# Single replacements in a minibinder against a Eubacteriales acetyltransferase

The target is an acetyltransferase from Eubacteriales.

Target sequence: MILDRCGNNVNICNMSSFSTRVETGNNSGIGYKAKITGPCTIGDNVIMGPEVYVFTKNHIIDDVNIPIKYQGSTEDKRVYIGNDCWIGCRAMLMPGVKIGKGAVVGAGAVVTKDVPDFAVVCGGYQLRF

Starting binder: MEEVKVKARDIEHLHLQVQIADKFLDQNGIPAVMEIDEDGNLVIFLRPQDAERVRQWAERVLN

The predicted pose of the binder on its target:
């Protein structure tokens, strides 16, 4: 696998899979069994735990009140992970979100909205800090 | 907080469940937090007054 752009001291753990449109800064890593489905910018000094999932495409959803079914996807929305972030294991980052510098995303957190710089998003407390 | 837990068949199903749930919760103004548990299933944390409505919706829509 080839990153689009890669800094120094980048650690790519076993069993990870990622798009060719992934960029990393210096001293960052992609965790064990992580999956990054499309364009993603990872800053410097990012710690990523195992099984982090980054999705970059929106599904086409006409009506949220009927049983789900696949109807295709839209264009990619790049995900941004700022410098000095810690992304907990099993975290799921949804299309287009921007994780601010120094933020901490707790294990299992589902991130659907931008995370401010230095914020802490826990599994049960995405907006608390 | 109350929990609504939704079983996912695989990661692609889970991804779609999360996207639809996020849209439903936003459209209806329901404050919620979502988490992926250690078994890979979606857990939605809700105020007690919202939990039954969301549970019934999820059972109908997210399977």
């Amino acid at each position: 696998m080839i990153l689009d752009r890669c800094g120094n001291n980048v650690n790519i753990c076993n069993m990870s899979s990622f798009s060719t449109r992934v960029e990393t800064g210096n001293n960052s890593g992609i965790g064990y069994k992580a999956k990054i489905t499309g364009p993603c910018t990872i800053g410097d000094n990012v710690i990523m735990g195992p099984e982090v999932y980054v999705f970059t495409k929106n599904h086409i959803i006409d009506d949220v009140n009927i049983p789900i079914k696949y109807q295709g996807s839209t264009e990619d929305k790049r995900v941004y992970i700022g410098n000095d972030c810690w992304i907990g294991c099993r975290a799921m980052l949804m299309p287009g979100v921007k994780i601010g510098k120094g933020a901490v995303v707790g294990a299992g957190a589902v991130v659907t909205k931008d995370v401010p710089d230095f914020a802490v998003v826990c599994g049960g407390y995405q907006l608390r800090f | 907080m109350e929990e609504v837990k939704v079983k996912a068949r695989d990661i692609e199903h889970l991804h779609l469940q999360v996207q639809i749930a996020d849209k439903f919760l936003d459209q209806n103004g329901i404050p919620a937090v979502m988490e992926i548990d250690e078994d890979g299933n979606l857990v939605i944390f809700l105020r007690p007054q919202d939990a039954e409505r969301v549970r019934q919706w999820a059972e109908r829509v997210l399977n």

Every structure and outcome here reflects a computed prediction of the interface, not a laboratory measurement.

## I11Q

The binder's I11, on helix 1, rests against the target's Y53 and F55. Replacing it with glutamine is predicted to weaken binding, so the starting design remains the parent, the best design so far.

Q11 reaches the same rings, but a polar amide probably suits them less than a hydrocarbon does. Farther away, the binder's V33 gains contact with target Y125, while its V18 loses target V110 and its D22 loses polar bonds to target T112 and K113.

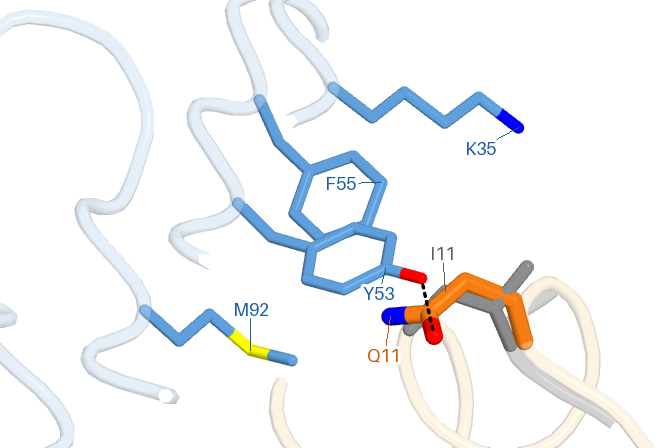
I11Q, with the old side chain in gray, the new one in orange, and target residues including Y53 and F55 in blue. Only one of the repeated predictions is pictured each time, with dashes for its possible hydrogen bonds; a bond that most other predictions lack is treated as absent in the text.

## E35K

On the binder's strand 2, E35 lies against target G108 and G123. Reversing its charge leaves predicted binding about the same, and the parent stays. K35 touches both glycines too, which suggests that charge matters little here.

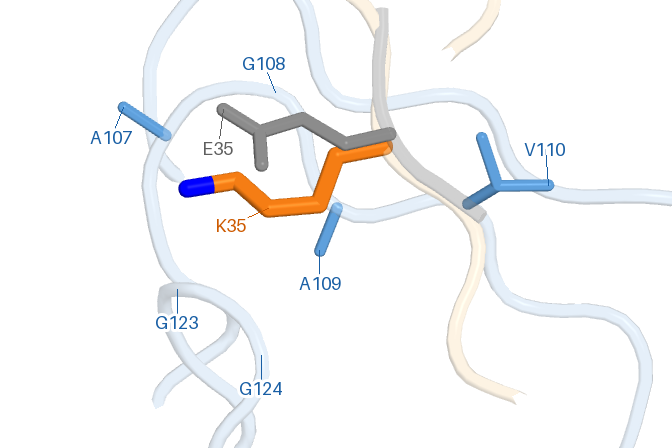
E35K near target G108, V110 and G123.

## I20M

The binder's I20, on helix 1, nestles among target I61, V64 and I68. Methionine makes no clear difference to modelled binding and is not kept. It meets the same residues, so this greasy patch seems to accept more than one hydrophobic shape.

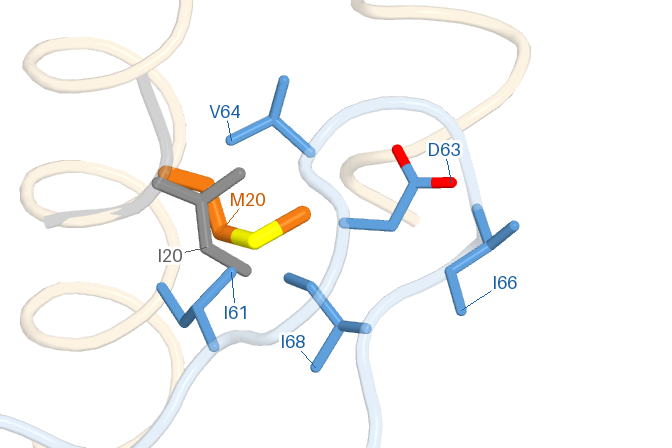
I20M beside target I61, V64 and I68.

## H15A

Alanine removes the ring of the binder's H15, which contacts target F55 and M94 from helix 1. The mutant is expected to bind much like the parent, which is retained.

A15 keeps only F55. However, the binder's Q19 picks up target M94 and a hydrogen bond to H59, and its K23 settles against target I61, perhaps offsetting the loss.

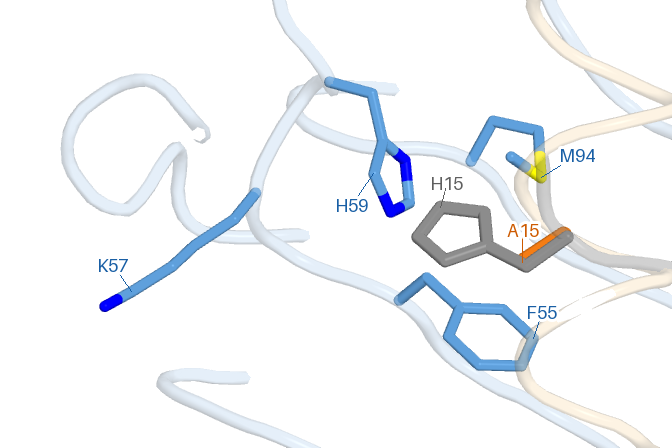
H15A with target F55, H59 and M94.

## V61A

On helix 2, the binder's V61 touches target N65 and I66 and shares a backbone hydrogen bond with I68. Trimming it to alanine has little effect on predicted binding, and valine stays. A61 has no stable contact with the target, so those interactions may contribute little.

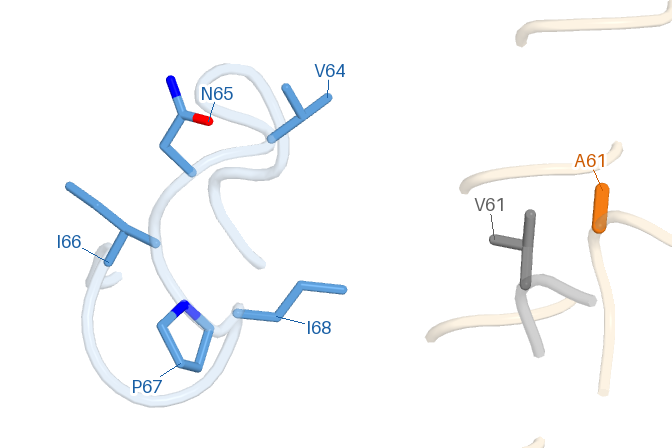
V61A near target N65, I66 and I68.

## Q19L

The binder's Q19, on helix 1, fits against target N58, H59 and I61 and hydrogen-bonds to the H59 backbone. Leucine is predicted to weaken binding and is dropped.

L19 touches target N58, H59 and M94, while the binder's H15 loses M94. Leucine's side chain cannot hydrogen-bond, so the likely cost is leaving that stretch of target backbone without a polar partner.

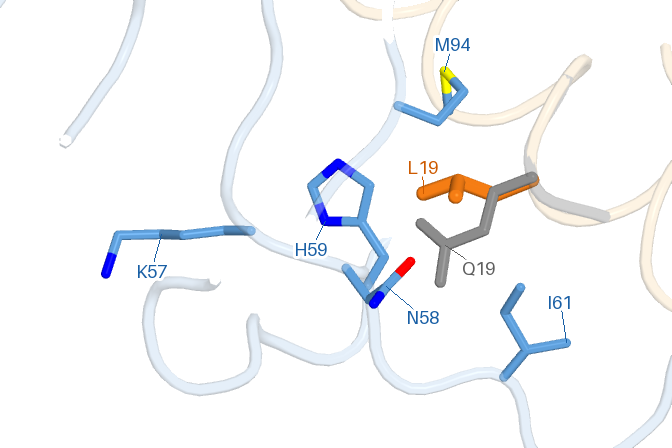
Q19L beside target N58, H59 and M94.

## H15D

This mutant puts aspartate in place of the binder's H15, next to target F55 and M94. The replacement is predicted to strengthen binding, and the mutant becomes the parent.

D15 keeps F55 and forms a hydrogen bond to target H59. The binder's Q19 also gains a bond to the target's K57 backbone and contact with M94, and its K23 meets target I61. The M94 and I61 contacts appeared with alanine too, without benefit, so the new hydrogen bonds are the likelier explanation.

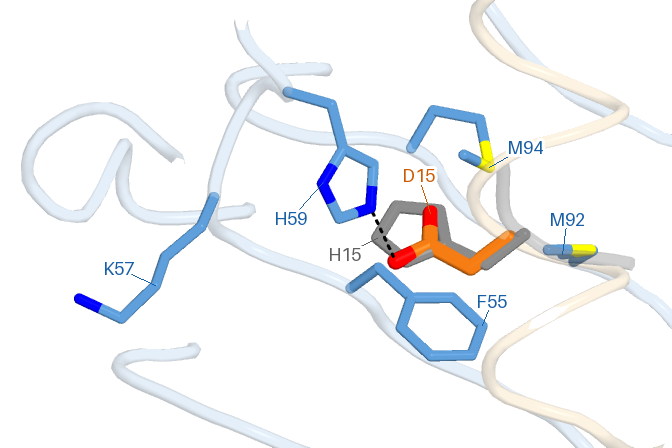
H15D with target F55, K57 and H59.

## V33S

In the parent, the binder's V33 on strand 2 leans on target G123 and L127. With serine there, computed binding strengthens, and V33S is carried forward.

S33 hydrogen-bonds to the target's G123 backbone and lies against G124 and Y125. A small hydroxyl plausibly suits this loop because its glycines leave the backbone accessible.

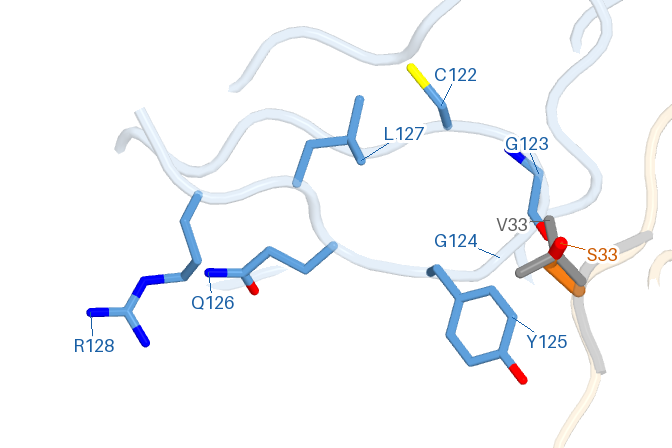
V33S along target G123, G124, Y125 and L127.

## E35I

Isoleucine replaces the binder's E35, which still contacts target G108 and G123. Predicted binding holds level, so the parent is unchanged. I35 touches the same glycines, which offer no side chains for the added hydrocarbon to grip, perhaps explaining the lack of gain.

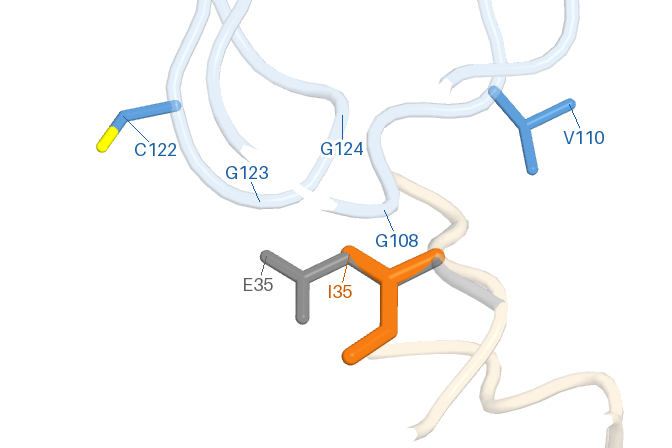
E35I near target G108, V110 and G123.

## E12A

The binder's E12, on helix 1, forms a salt bridge with target K35. Alanine is predicted neither to strengthen nor to weaken binding, and is not adopted.

A12 makes no lasting contact, while the binder's D15 settles against target H59. The salt bridge may be worth little, as is common when water competes for both charges.

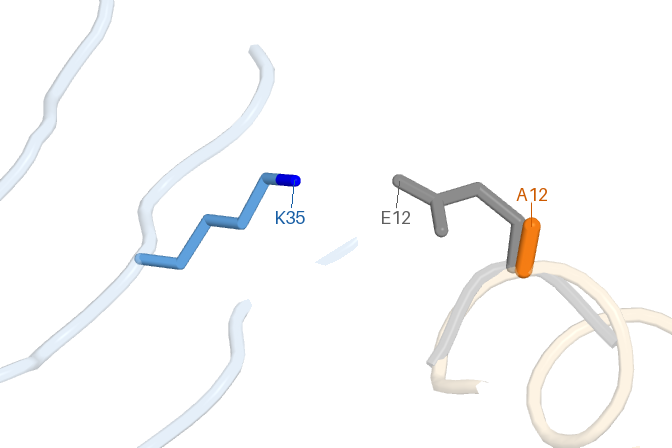
E12A opposite target K35.

## F45Q

The binder's F45, on strand 3, has no consistent contact with the target in this parent. Swapping it for glutamine leaves modelled binding about where it was, and phenylalanine stays. Q45 does not engage the target either, so there is probably little to gain or lose.

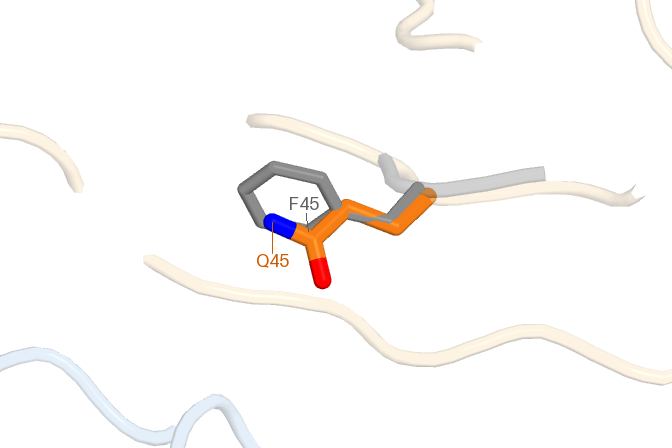
F45Q, with no target residue near enough to draw.

## D15N

Asparagine removes the charge of the binder's D15, which touches target F55 and hydrogen-bonds to H59. The predictions show similar binding, and aspartate is retained.

N15 preserves both interactions and adds target M92. Alanine performs like histidine and asparagine like aspartate, which suggests that hydrogen bonding to H59 matters more than negative charge.

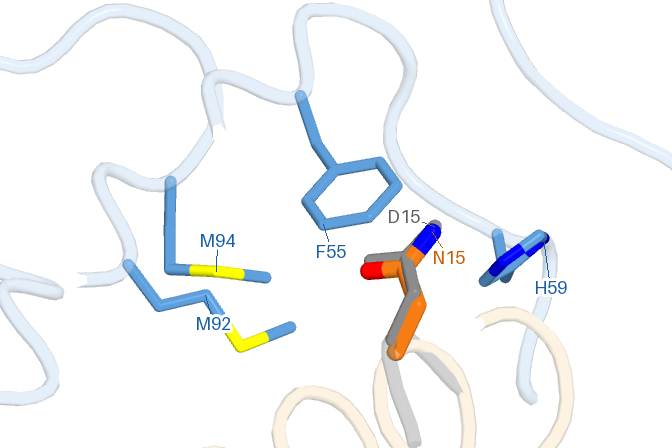
D15N with target F55, H59 and M92.

## E38D

From a binder loop, E38 only grazes target R90. Shortening it to aspartate brings no clear change in predicted binding, so the parent stands. D38 does form a salt bridge with R90, but the cost of shedding water may cancel the attraction.

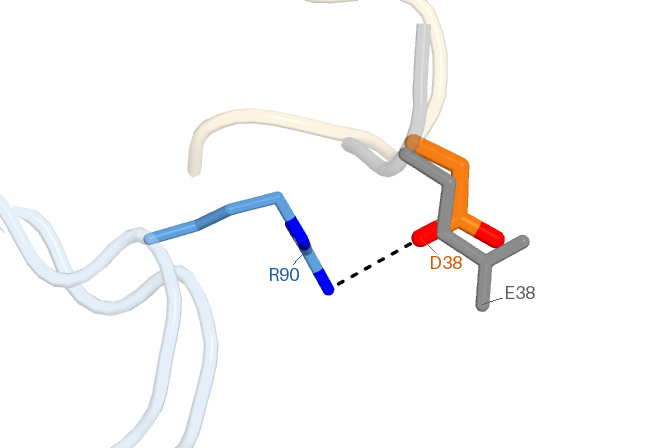
E38D beside target R90.

## E35G

Glycine removes the side chain of the binder's E35 from beside target G108 and G123. This is predicted to strengthen binding, and the mutant takes over as parent.

G35 only brushes target G108, V110 and G123, so the contacts do not explain the gain. Since glutamate, lysine and isoleucine behave alike, one possibility is that less bulk or more flexibility helps strand 2 settle against the target.

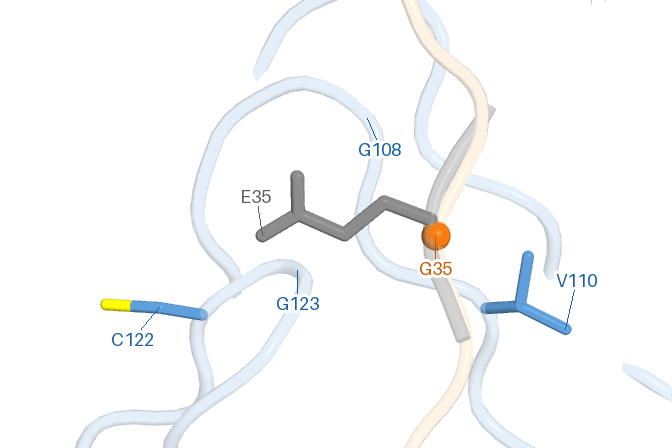
E35G near target G108, V110 and G123.

## D26P

The binder's D26, on helix 1, makes a salt bridge with target K113. Predicted binding weakens with proline, and the replacement is discarded.

P26 has no stable target contact, and the binder's Q27 loses target V64. Proline lacks the backbone hydrogen that a helix relies on, so distortion may be responsible, though this mutant cannot separate that from the lost salt bridge.

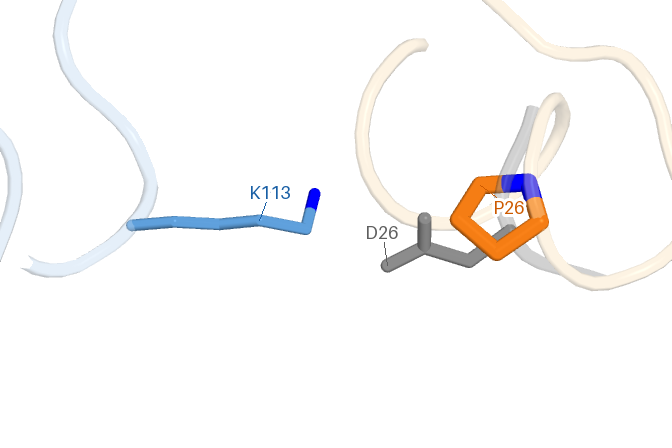
D26P opposite target K113.

## R60S

On helix 2, the binder's R60 makes only glancing contact with target N65 and P67. Serine is expected to leave binding essentially unchanged and is not kept. S60 just skims P67, consistent with a peripheral position.

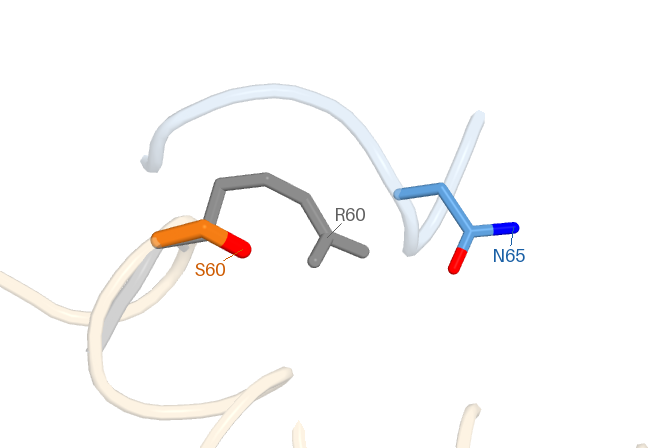
R60S near target N65.

## The design with H15D, V33S and E35G

The best design carries these three replacements and is predicted to bind far more strongly than the starting binder, with a confidently modelled interface.

Final binder: MEEVKVKARDIEHLDLQVQIADKFLDQNGIPASMGIDEDGNLVIFLRPQDAERVRQWAERVLN

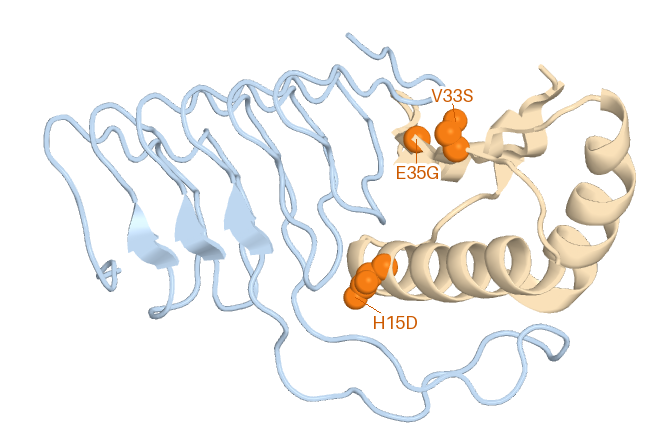
The final complex, with the target in pale blue, the binder in pale orange and the side chains that differ from the start as orange spheres.

## What this target wants

The predictions favor a helix that lays hydrophobic side chains across the target's loops. The binder's I11 covers target Y53 and F55, its L14 and V18 meet the patch around target M92, and its L16, I20 and F24 meet the one formed by target I61, V64 and I68.

Among these, the predictions favor hydrogen-bonding side chains: aspartate or asparagine at binder position 15 for target H59, and glutamine at 19 for the target's K57 and H59 backbone. The binder's D22 and D26 supply acids for target K113.

On strand 2, the binder's M34 and I36 form backbone hydrogen bonds with target V110 and G108. Small neighbors are favored, serine at 33 and glycine at 35, although the serine's hydrogen bond is not among the final model's steady contacts.

The predictions argue against a polar amide at binder position 11, a purely hydrophobic side chain at 19 and proline at 26. Salt bridges from binder positions 12 and 38 appear to make little difference.